The target was subunit E of a bacterial NAD(P)H-dependent oxidoreductase. Its binding site spanned strands, neighboring helices and loops, and the C-terminal tail, and the binder was an antibody Fv. All structures and outcomes here were model predictions; none came from experiment.

Target sequence: MSEQARKQSDPSETAVEFSADSKRRFDEILKRYDSKRSALLPVLHLAQNEFGSVHDRVVEYVAKIMDLSPAQVLEVVTFYHMYHRKPQGENHLQFCATISCWMNGSHQLYKSTCSRLGIKDGEVTPDGKFSVQRVECLGSCGSAPVVQVNETYYENLTPEKLNRLINSCKEGNPQRP

Starting antibody: VH: QVQLVQSGAEVKKPGSSVKVSCKASGGTFSGKDTSWVRQAPGQGLEWMGWIVAVIDYTNYAQKFQGRVIITADESSNTAYMELNSLKSEDTAVYYCAKQNERYYYRGGRRGHNLDEIWGQGTMVTVSS VL: DIVLTQTPLSLPVSLGDQASISCRSSQSLLNSNGNTNLHWYLQKPGQSPKLLIYKVSNRYSGVPDRFSGSGSGTDFTLKISRVEAEDLGVYFCSQVNHRGIYTFGAGTKLELK

Co-folded model of the target and the binder:
Amino acid sequence: MSEQARKQSDPSETAVEFSADSKRRFDEILKRYDSKRSALLPVLHLAQNEFGSVHDRVVEYVAKIMDLSPAQVLEVVTFYHMYHRKPQGENHLQFCATISCWMNGSHQLYKSTCSRLGIKDGEVTPDGKFSVQRVECLGSCGSAPVVQVNETYYENLTPEKLNRLINSCKEGNPQRP
Amino acid sequence: QVQLVQSGAEVKKPGSSVKVSCKASGGTFSGKDTSWVRQAPGQGLEWMGWIVAVIDYTNYAQKFQGRVIITADESSNTAYMELNSLKSEDTAVYYCAKQNERYYYRGGRRGHNLDEIWGQGTMVTVSS
Amino acid sequence: DIVLTQTPLSLPVSLGDQASISCRSSQSLLNSNGNTNLHWYLQKPGQSPKLLIYKVSNRYSGVPDRFSGSGSGTDFTLKISRVEAEDLGVYFCSQVNHRGIYTFGAGTKLELK
Repeated sequence: MSEQARKQSDPSETAVEFSADSKRRFDEILKRYDSKRSALLPVLHLAQNEFGSVHDRVVEYVAKIMDLSPAQVLEVVTFYHMYHRKPQGENHLQFCATISCWMNGSHQLYKSTCSRLGIKDGEVTPDGKFSVQRVECLGSCGSAPVVQVNETYYENLTPEKLNRLINSCKEGNPQRP
Repeated sequence: QVQLVQSGAEVKKPGSSVKVSCKASGGTFSGKDTSWVRQAPGQGLEWMGWIVAVIDYTNYAQKFQGRVIITADESSNTAYMELNSLKSEDTAVYYCAKQNERYYYRGGRRGHNLDEIWGQGTMVTVSS
Repeated sequence: DIVLTQTPLSLPVSLGDQASISCRSSQSLLNSNGNTNLHWYLQKPGQSPKLLIYKVSNRYSGVPDRFSGSGSGTDFTLKISRVEAEDLGVYFCSQVNHRGIYTFGAGTKLELK
């Protein structure tokens, strides 16, 4: 394969730039805020919605257009758990990693899912359909184990039930938020 | 084109139960979950619960917890809502609804589509 | 539970008017994925509700561009730039939480003066 073809198939090599519509929204955001730092969260939200994650090239792009350092942008991205540093699959699975959830079966769900999908934290399946992540405390430990599929919590799933849910998502039906 | 077809109107006495069906037909694809929403005459919308049929996973609104049972039969593409211990206040039109939301990546950009369909509604009248 | 408060409850208009309906939530609707699952529905007499706007500002398929949604956090607005006869009916906002549980606003009746 040519060097150009290989570069086009690697998402990390794709240039990052807001679409025309997003550039208009960006300009509107800047008018509403009186400091760059106060506007950074809305801008990061816009960028994540357009690119799926705030990965390294997105961090660099946002830093450039906001006249901030990449370190300043990255500090905010890593502080707030709603921003994703790594590319995500079309379906993102989050496993509760609190001690209570791990003791009540989240560890088993995580391990079995990673084995079945052939991935671990920060990875995406080759078909782009799935990614996984362990998360510390996201609020619902009393009904452990908790798995979040995209925006929806599922409580007390067995590995078998979670696998059936995953399989239904492979057939082109993304999980409803 | 997928359609949701609900069972016909019912007249019930207080203390009895009703079971409304919702069948998805006319398409090759439907959403994984089914929601149930009711509307008393002249009133607003009231969400009752939902089911994810493939894993038999349900959540109910607190108001209906203990009185409502939502089930699904994947082989017939049919969901059911059963409401027990009926009262006159349960007189309403009962709707089922399905939603499909898909995320995808194209050219390094994330997109999404949403499809949503509702059944025609089933009138349940509770009177002595 | 998240409470959605709609204002006004009744909105008399003349055809061609601009209409604006408010939906205010008891807590922020910005979820952990950065999405806001605030939706708008229109229900005409004798019909099932019809989705108009999803996720604050996205028009559902087939919805005319005279409908627009905006807002963030706890405060949301549906606007109709030029009301037509087919727009008359009851408008509901809704939200869905992480458990897939919906709540609806009480509705706003758009009616002729």

Residues are numbered sequentially along each chain, not by an antibody scheme. Each design was compared with the parent, the best design up to that point.

The first design carried heavy V54I, heavy Y57D and light S32W, and it ranked worse. In CDR-H2, heavy Tyr57 had rested against target Tyr154, Glu155 and Leu157 and hydrogen-bonded to the Glu155 backbone; the short aspartate only grazed Tyr154. In CDR-L1, tryptophan traded serine's hydrogen bond to target Gln148 for contact with His81 and Cys137. Heavy Ile54 engaged target Arg164 and Leu165, apparently without making up the losses.

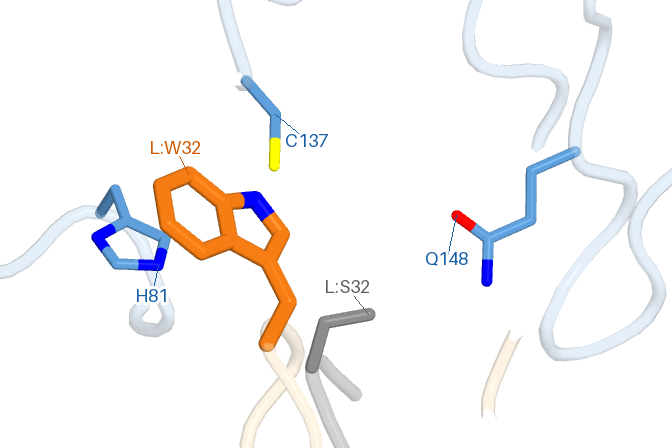
Light S32W near target His81, Cys137 and Gln148, with the old side chain gray, the new one orange and target residues blue. Throughout, dashed lines are the polar contacts of just the one model drawn; the text goes by what most predictions agree on, which may be fewer bonds.

Heavy S30E, heavy Y103S and light S32L were disfavored by the calculation. Leucine, lacking a polar group, could not keep the hydrogen bond to target Gln148. The heavy positions had little contact before or after, making the light substitution the likeliest cause.

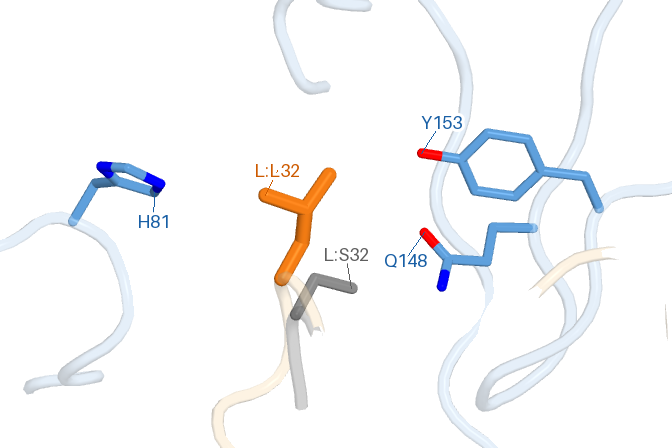
Light S32L with target His81, Gln148 and Tyr153.

With heavy K32L, heavy E101G and light Y60F, the ranking was essentially unchanged. Leucine gave up the CDR-H1 lysine's contact with target Ser168 and Cys169, while glycine in CDR-H3 exchanged contact with Pro177 for a backbone hydrogen bond to Gln175. These may have canceled; light position 60 stayed off the target. The starting antibody remained the parent.

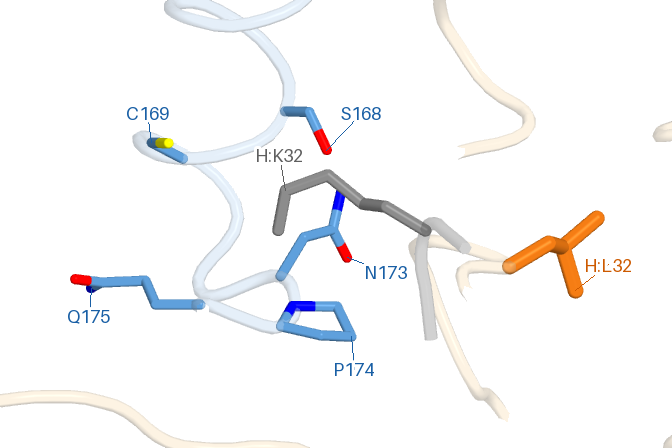
Heavy K32L with target Ser168, Cys169 and Asn173 through Gln175.

Heavy V52L, R109K and R110D together ranked far worse. In CDR-H3, Arg109 had formed a salt bridge with target Glu50 and a hydrogen bond to the Glu17 backbone, while Arg110 paired backbones with Glu50. Lysine kept the charge but neither interaction, and aspartate, plausibly repelled by this acidic patch, lost contact. Heavy Leu52 met target Tyr154, but the antibody shifted position.

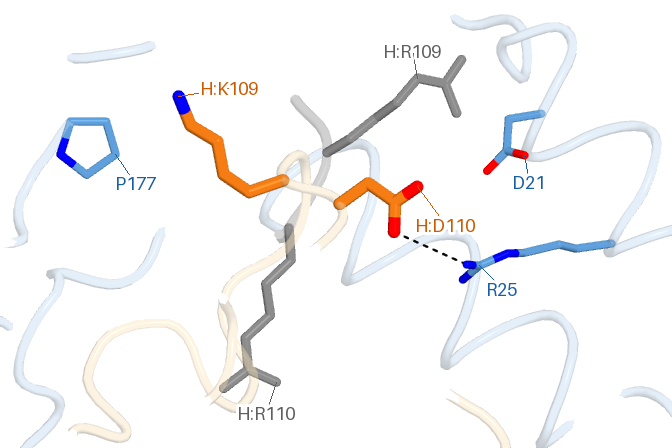
Heavy R109K and R110D with target Asp21, Arg25 and Pro177, the old binder superimposed on the new pose.

The calculation strongly disfavored the combination of heavy K32L, heavy Y105G and light N37Y. Heavy Tyr105 had lain against target Gly52 and Glu90 and hydrogen-bonded to the Gln88 backbone. Glycine removed that support, perhaps explaining why the antibody again moved. Heavy Leu32 made no lasting contact, while light Tyr37 preserved a hydrogen bond to target Glu151.

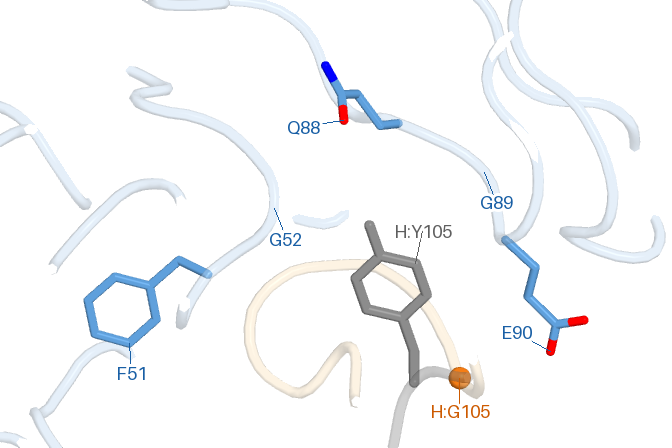
Heavy Y105G with target Phe51, Gly52 and Gln88 through Glu90.

Next came heavy D56E, heavy E101G and light S32N, which ranked better and became the parent. Light Asn32 kept the hydrogen bond to target Gln148 and added bonds to Tyr153 and the Leu138 backbone. An amide can both donate and accept, which seemed to suit this polar spot. Heavy Glu56 and Gly101 made little or no contact, though their contribution was not tested separately.

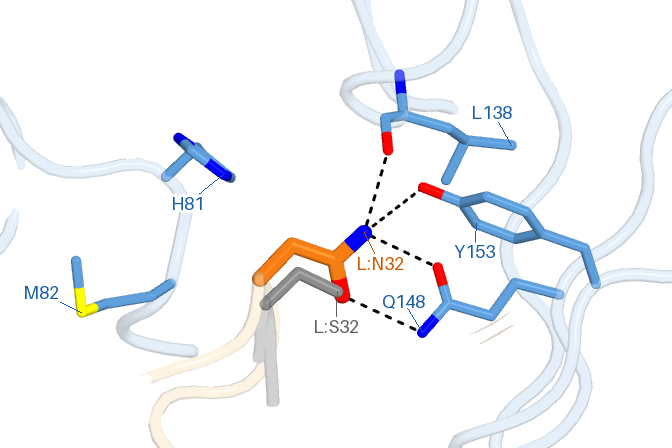
Light S32N with target His81, Met82, Leu138, Gln148 and Tyr153.

Adding heavy S30G, heavy Y57L and light V96L gave a design that ranked much worse. Heavy Leu57 still touched target Tyr154 but lost Glu155 and Leu157, suggesting that hydrophobicity could not replace tyrosine's reach and hydrogen bonding. The other substitutions had little direct contact, although they could have altered loop shape.

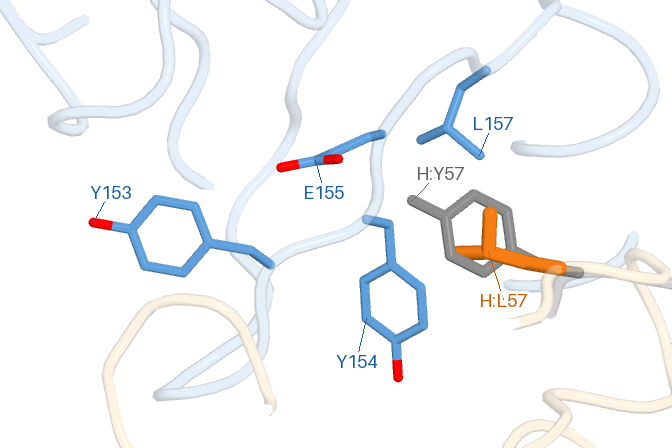
Heavy Y57L with target Tyr153, Tyr154, Glu155 and Leu157.

Heavy H112G, light N32S and light H98N were also strongly disfavored. Heavy Gly112 lost histidine's contact with target Pro177, and restoring light Ser32 dismantled the asparagine's hydrogen bonds. In CDR-L3, Asn98 kept the backbone pairing with target Tyr153 but lost histidine's hold on Glu151. The damage may well have been cumulative.

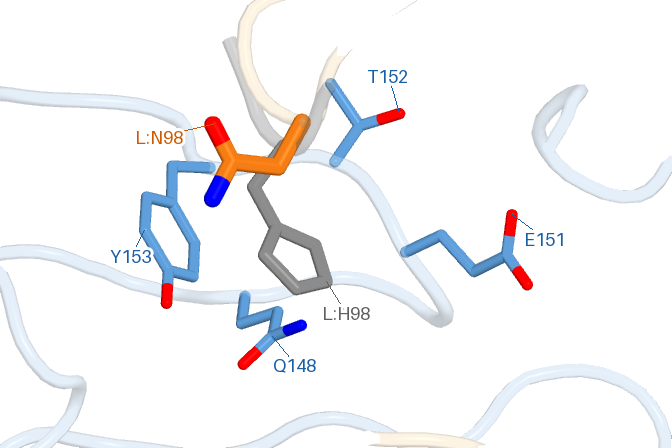
Light H98N with target Gln148 and Glu151 through Tyr153.

The design with heavy Y103D, heavy R109F and light L30V ranked worse. Phenylalanine leaned on target Glu50 but could supply neither the salt bridge nor the hydrogen bond to Glu17. The smaller replacements fell out of contact: heavy Asp103 with target Asn150 and Pro177, and light Val30 with His45 and Met82.

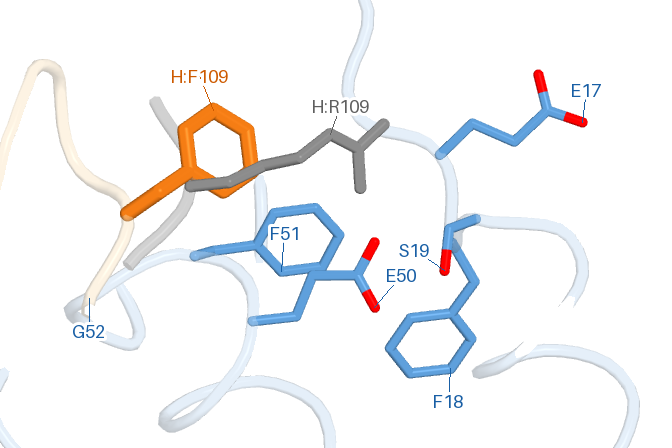
Heavy R109F with target Glu17 through Ser19 and Glu50 through Gly52.

Heavy G108F, heavy H112W and light K55I were disfavored as a set. Heavy His112 and light Lys55 had both rested on the target's terminal Pro177, and neither replacement did, which probably loosened the hold on the tail. Heavy Phe108, despite its bulk, only skimmed the target, as glycine had.

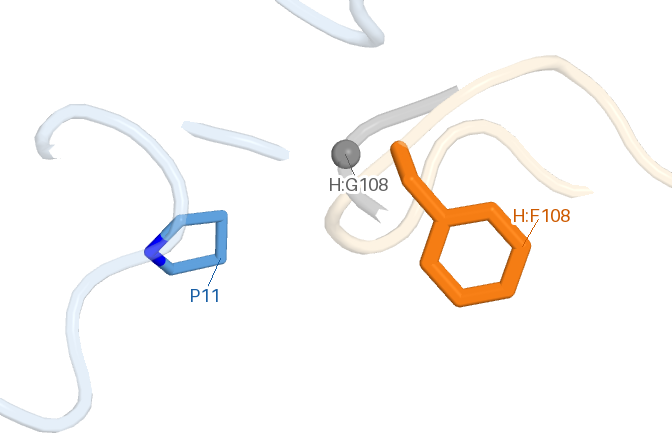
Heavy G108F with target Pro11.

Combining heavy Y57M, heavy G101D and light N32G lowered the ranking. Like leucine, methionine retained only target Tyr154. Light Gly32 had no side chain to form the bonds to Leu138, Gln148 and Tyr153, and heavy Asp101 found no steady partner. The antibody also shifted on the target.

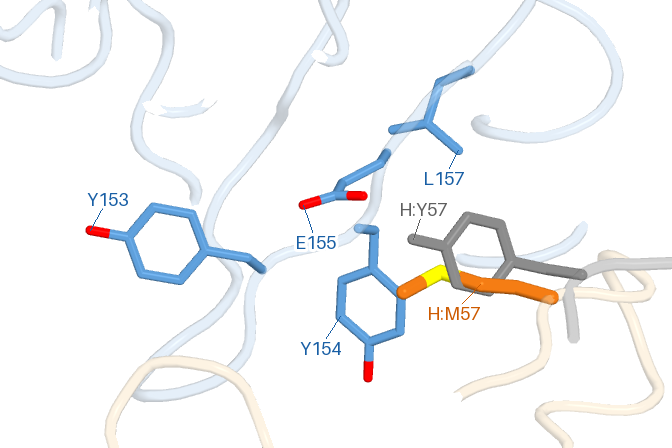
Heavy Y57M with target Tyr153, Tyr154, Glu155 and Leu157.

Heavy N100D, Y103F and G108L, all in CDR-H3, ranked worse. Aspartate lost asparagine's contact with target Pro174. Phenylalanine did not keep tyrosine's seat on Asn150 and Pro177, hinting that the hydroxyl helped position the ring. Leucine merely brushed the region around target Thr14.

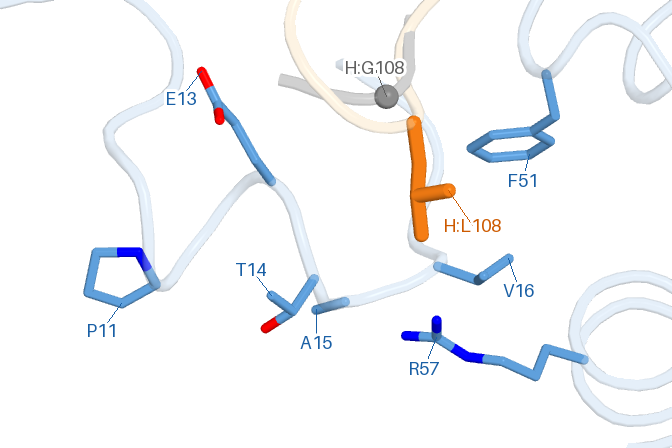
Heavy G108L with target Pro11, Glu13 through Val16, Phe51 and Arg57.

Heavy W50F, R106V and G107Q were favored by the calculation and carried forward. The direct contacts did not explain why: phenylalanine lost tryptophan's contact with target Thr152 and Arg176, and Val106 and Gln107 made only glancing contact near Gln8. Elsewhere, heavy Arg109 gained contact with target Phe51, heavy Arg110 a hydrogen bond to Gln88, and light His98 contact with Gln148, so the loops may have settled differently.

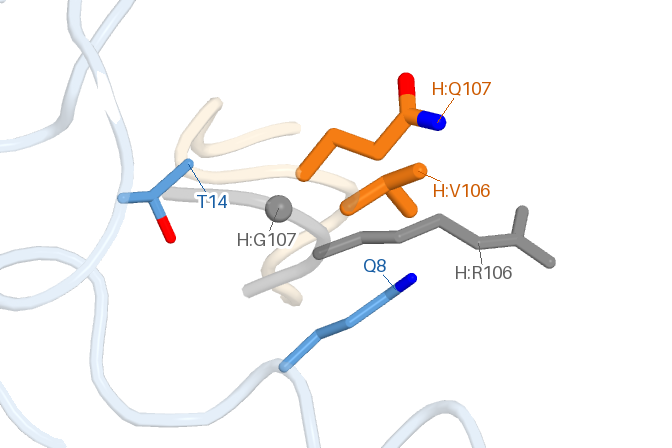
Heavy G107Q and R106V with target Gln8 and Thr14.

Against this parent, heavy R109Y, light L30S and light R99H ranked far worse. Tyrosine kept the Glu17 hydrogen bond and the contact with target Glu50 and Phe51, but not the salt bridge. Light His99, shorter than arginine and mostly neutral, touched target Tyr153 instead of bridging to Glu155. Light Ser30 lost leucine's contact with target Met82.

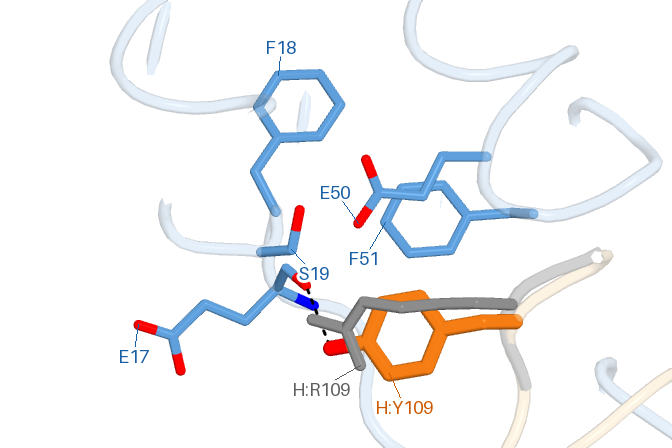
Heavy R109Y with target Glu17 through Ser19, Glu50 and Phe51.

The best design therefore carried heavy W50F, D56E, E101G, R106V and G107Q with light S32N. It ranked far better than the start, and its interface was predicted with confidence.

Final antibody: VH: QVQLVQSGAEVKKPGSSVKVSCKASGGTFSGKDTSWVRQAPGQGLEWMGFIVAVIEYTNYAQKFQGRVIITADESSNTAYMELNSLKSEDTAVYYCAKQNGRYYYVQGRRGHNLDEIWGQGTMVTVSS VL: DIVLTQTPLSLPVSLGDQASISCRSSQSLLNNNGNTNLHWYLQKPGQSPKLLIYKVSNRYSGVPDRFSGSGSGTDFTLKISRVEAEDLGVYFCSQVNHRGIYTFGAGTKLELK

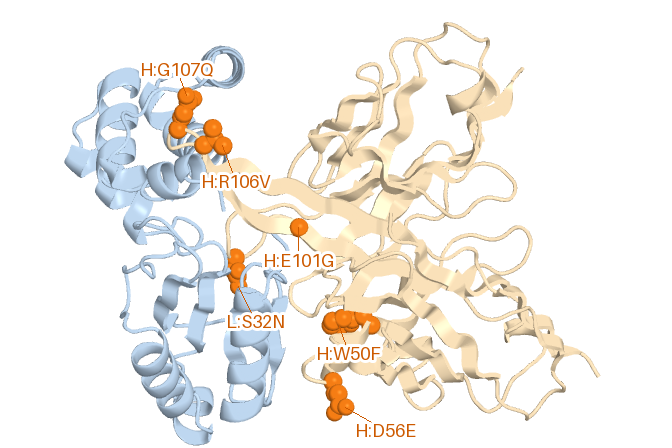
The whole final complex, with the target pale blue, the binder pale orange and side chains that differ from the start as orange spheres.

Because substitutions always came in groups, the lessons for single positions are inferences. The predictions favored arginine at heavy 109 and light 99, facing target Glu50 and Glu155, and tyrosine at heavy 57, 103 and 105, against Tyr154, Pro177 and the Gln88 loop, respectively. They favored asparagine at light 32 for target Gln148, within a polar CDR-L1 that also engaged Glu151, and leucine at light 30 against Met82. Heavy Arg110 and light His98 supplied backbone pairing with the target, while heavy His112 and light Lys55 held its tail. The changes to avoid were removing those arginines, replacing the tyrosines, putting a large hydrophobic residue or glycine at light 32, and adding bulk at heavy 108, where it found no firm partner.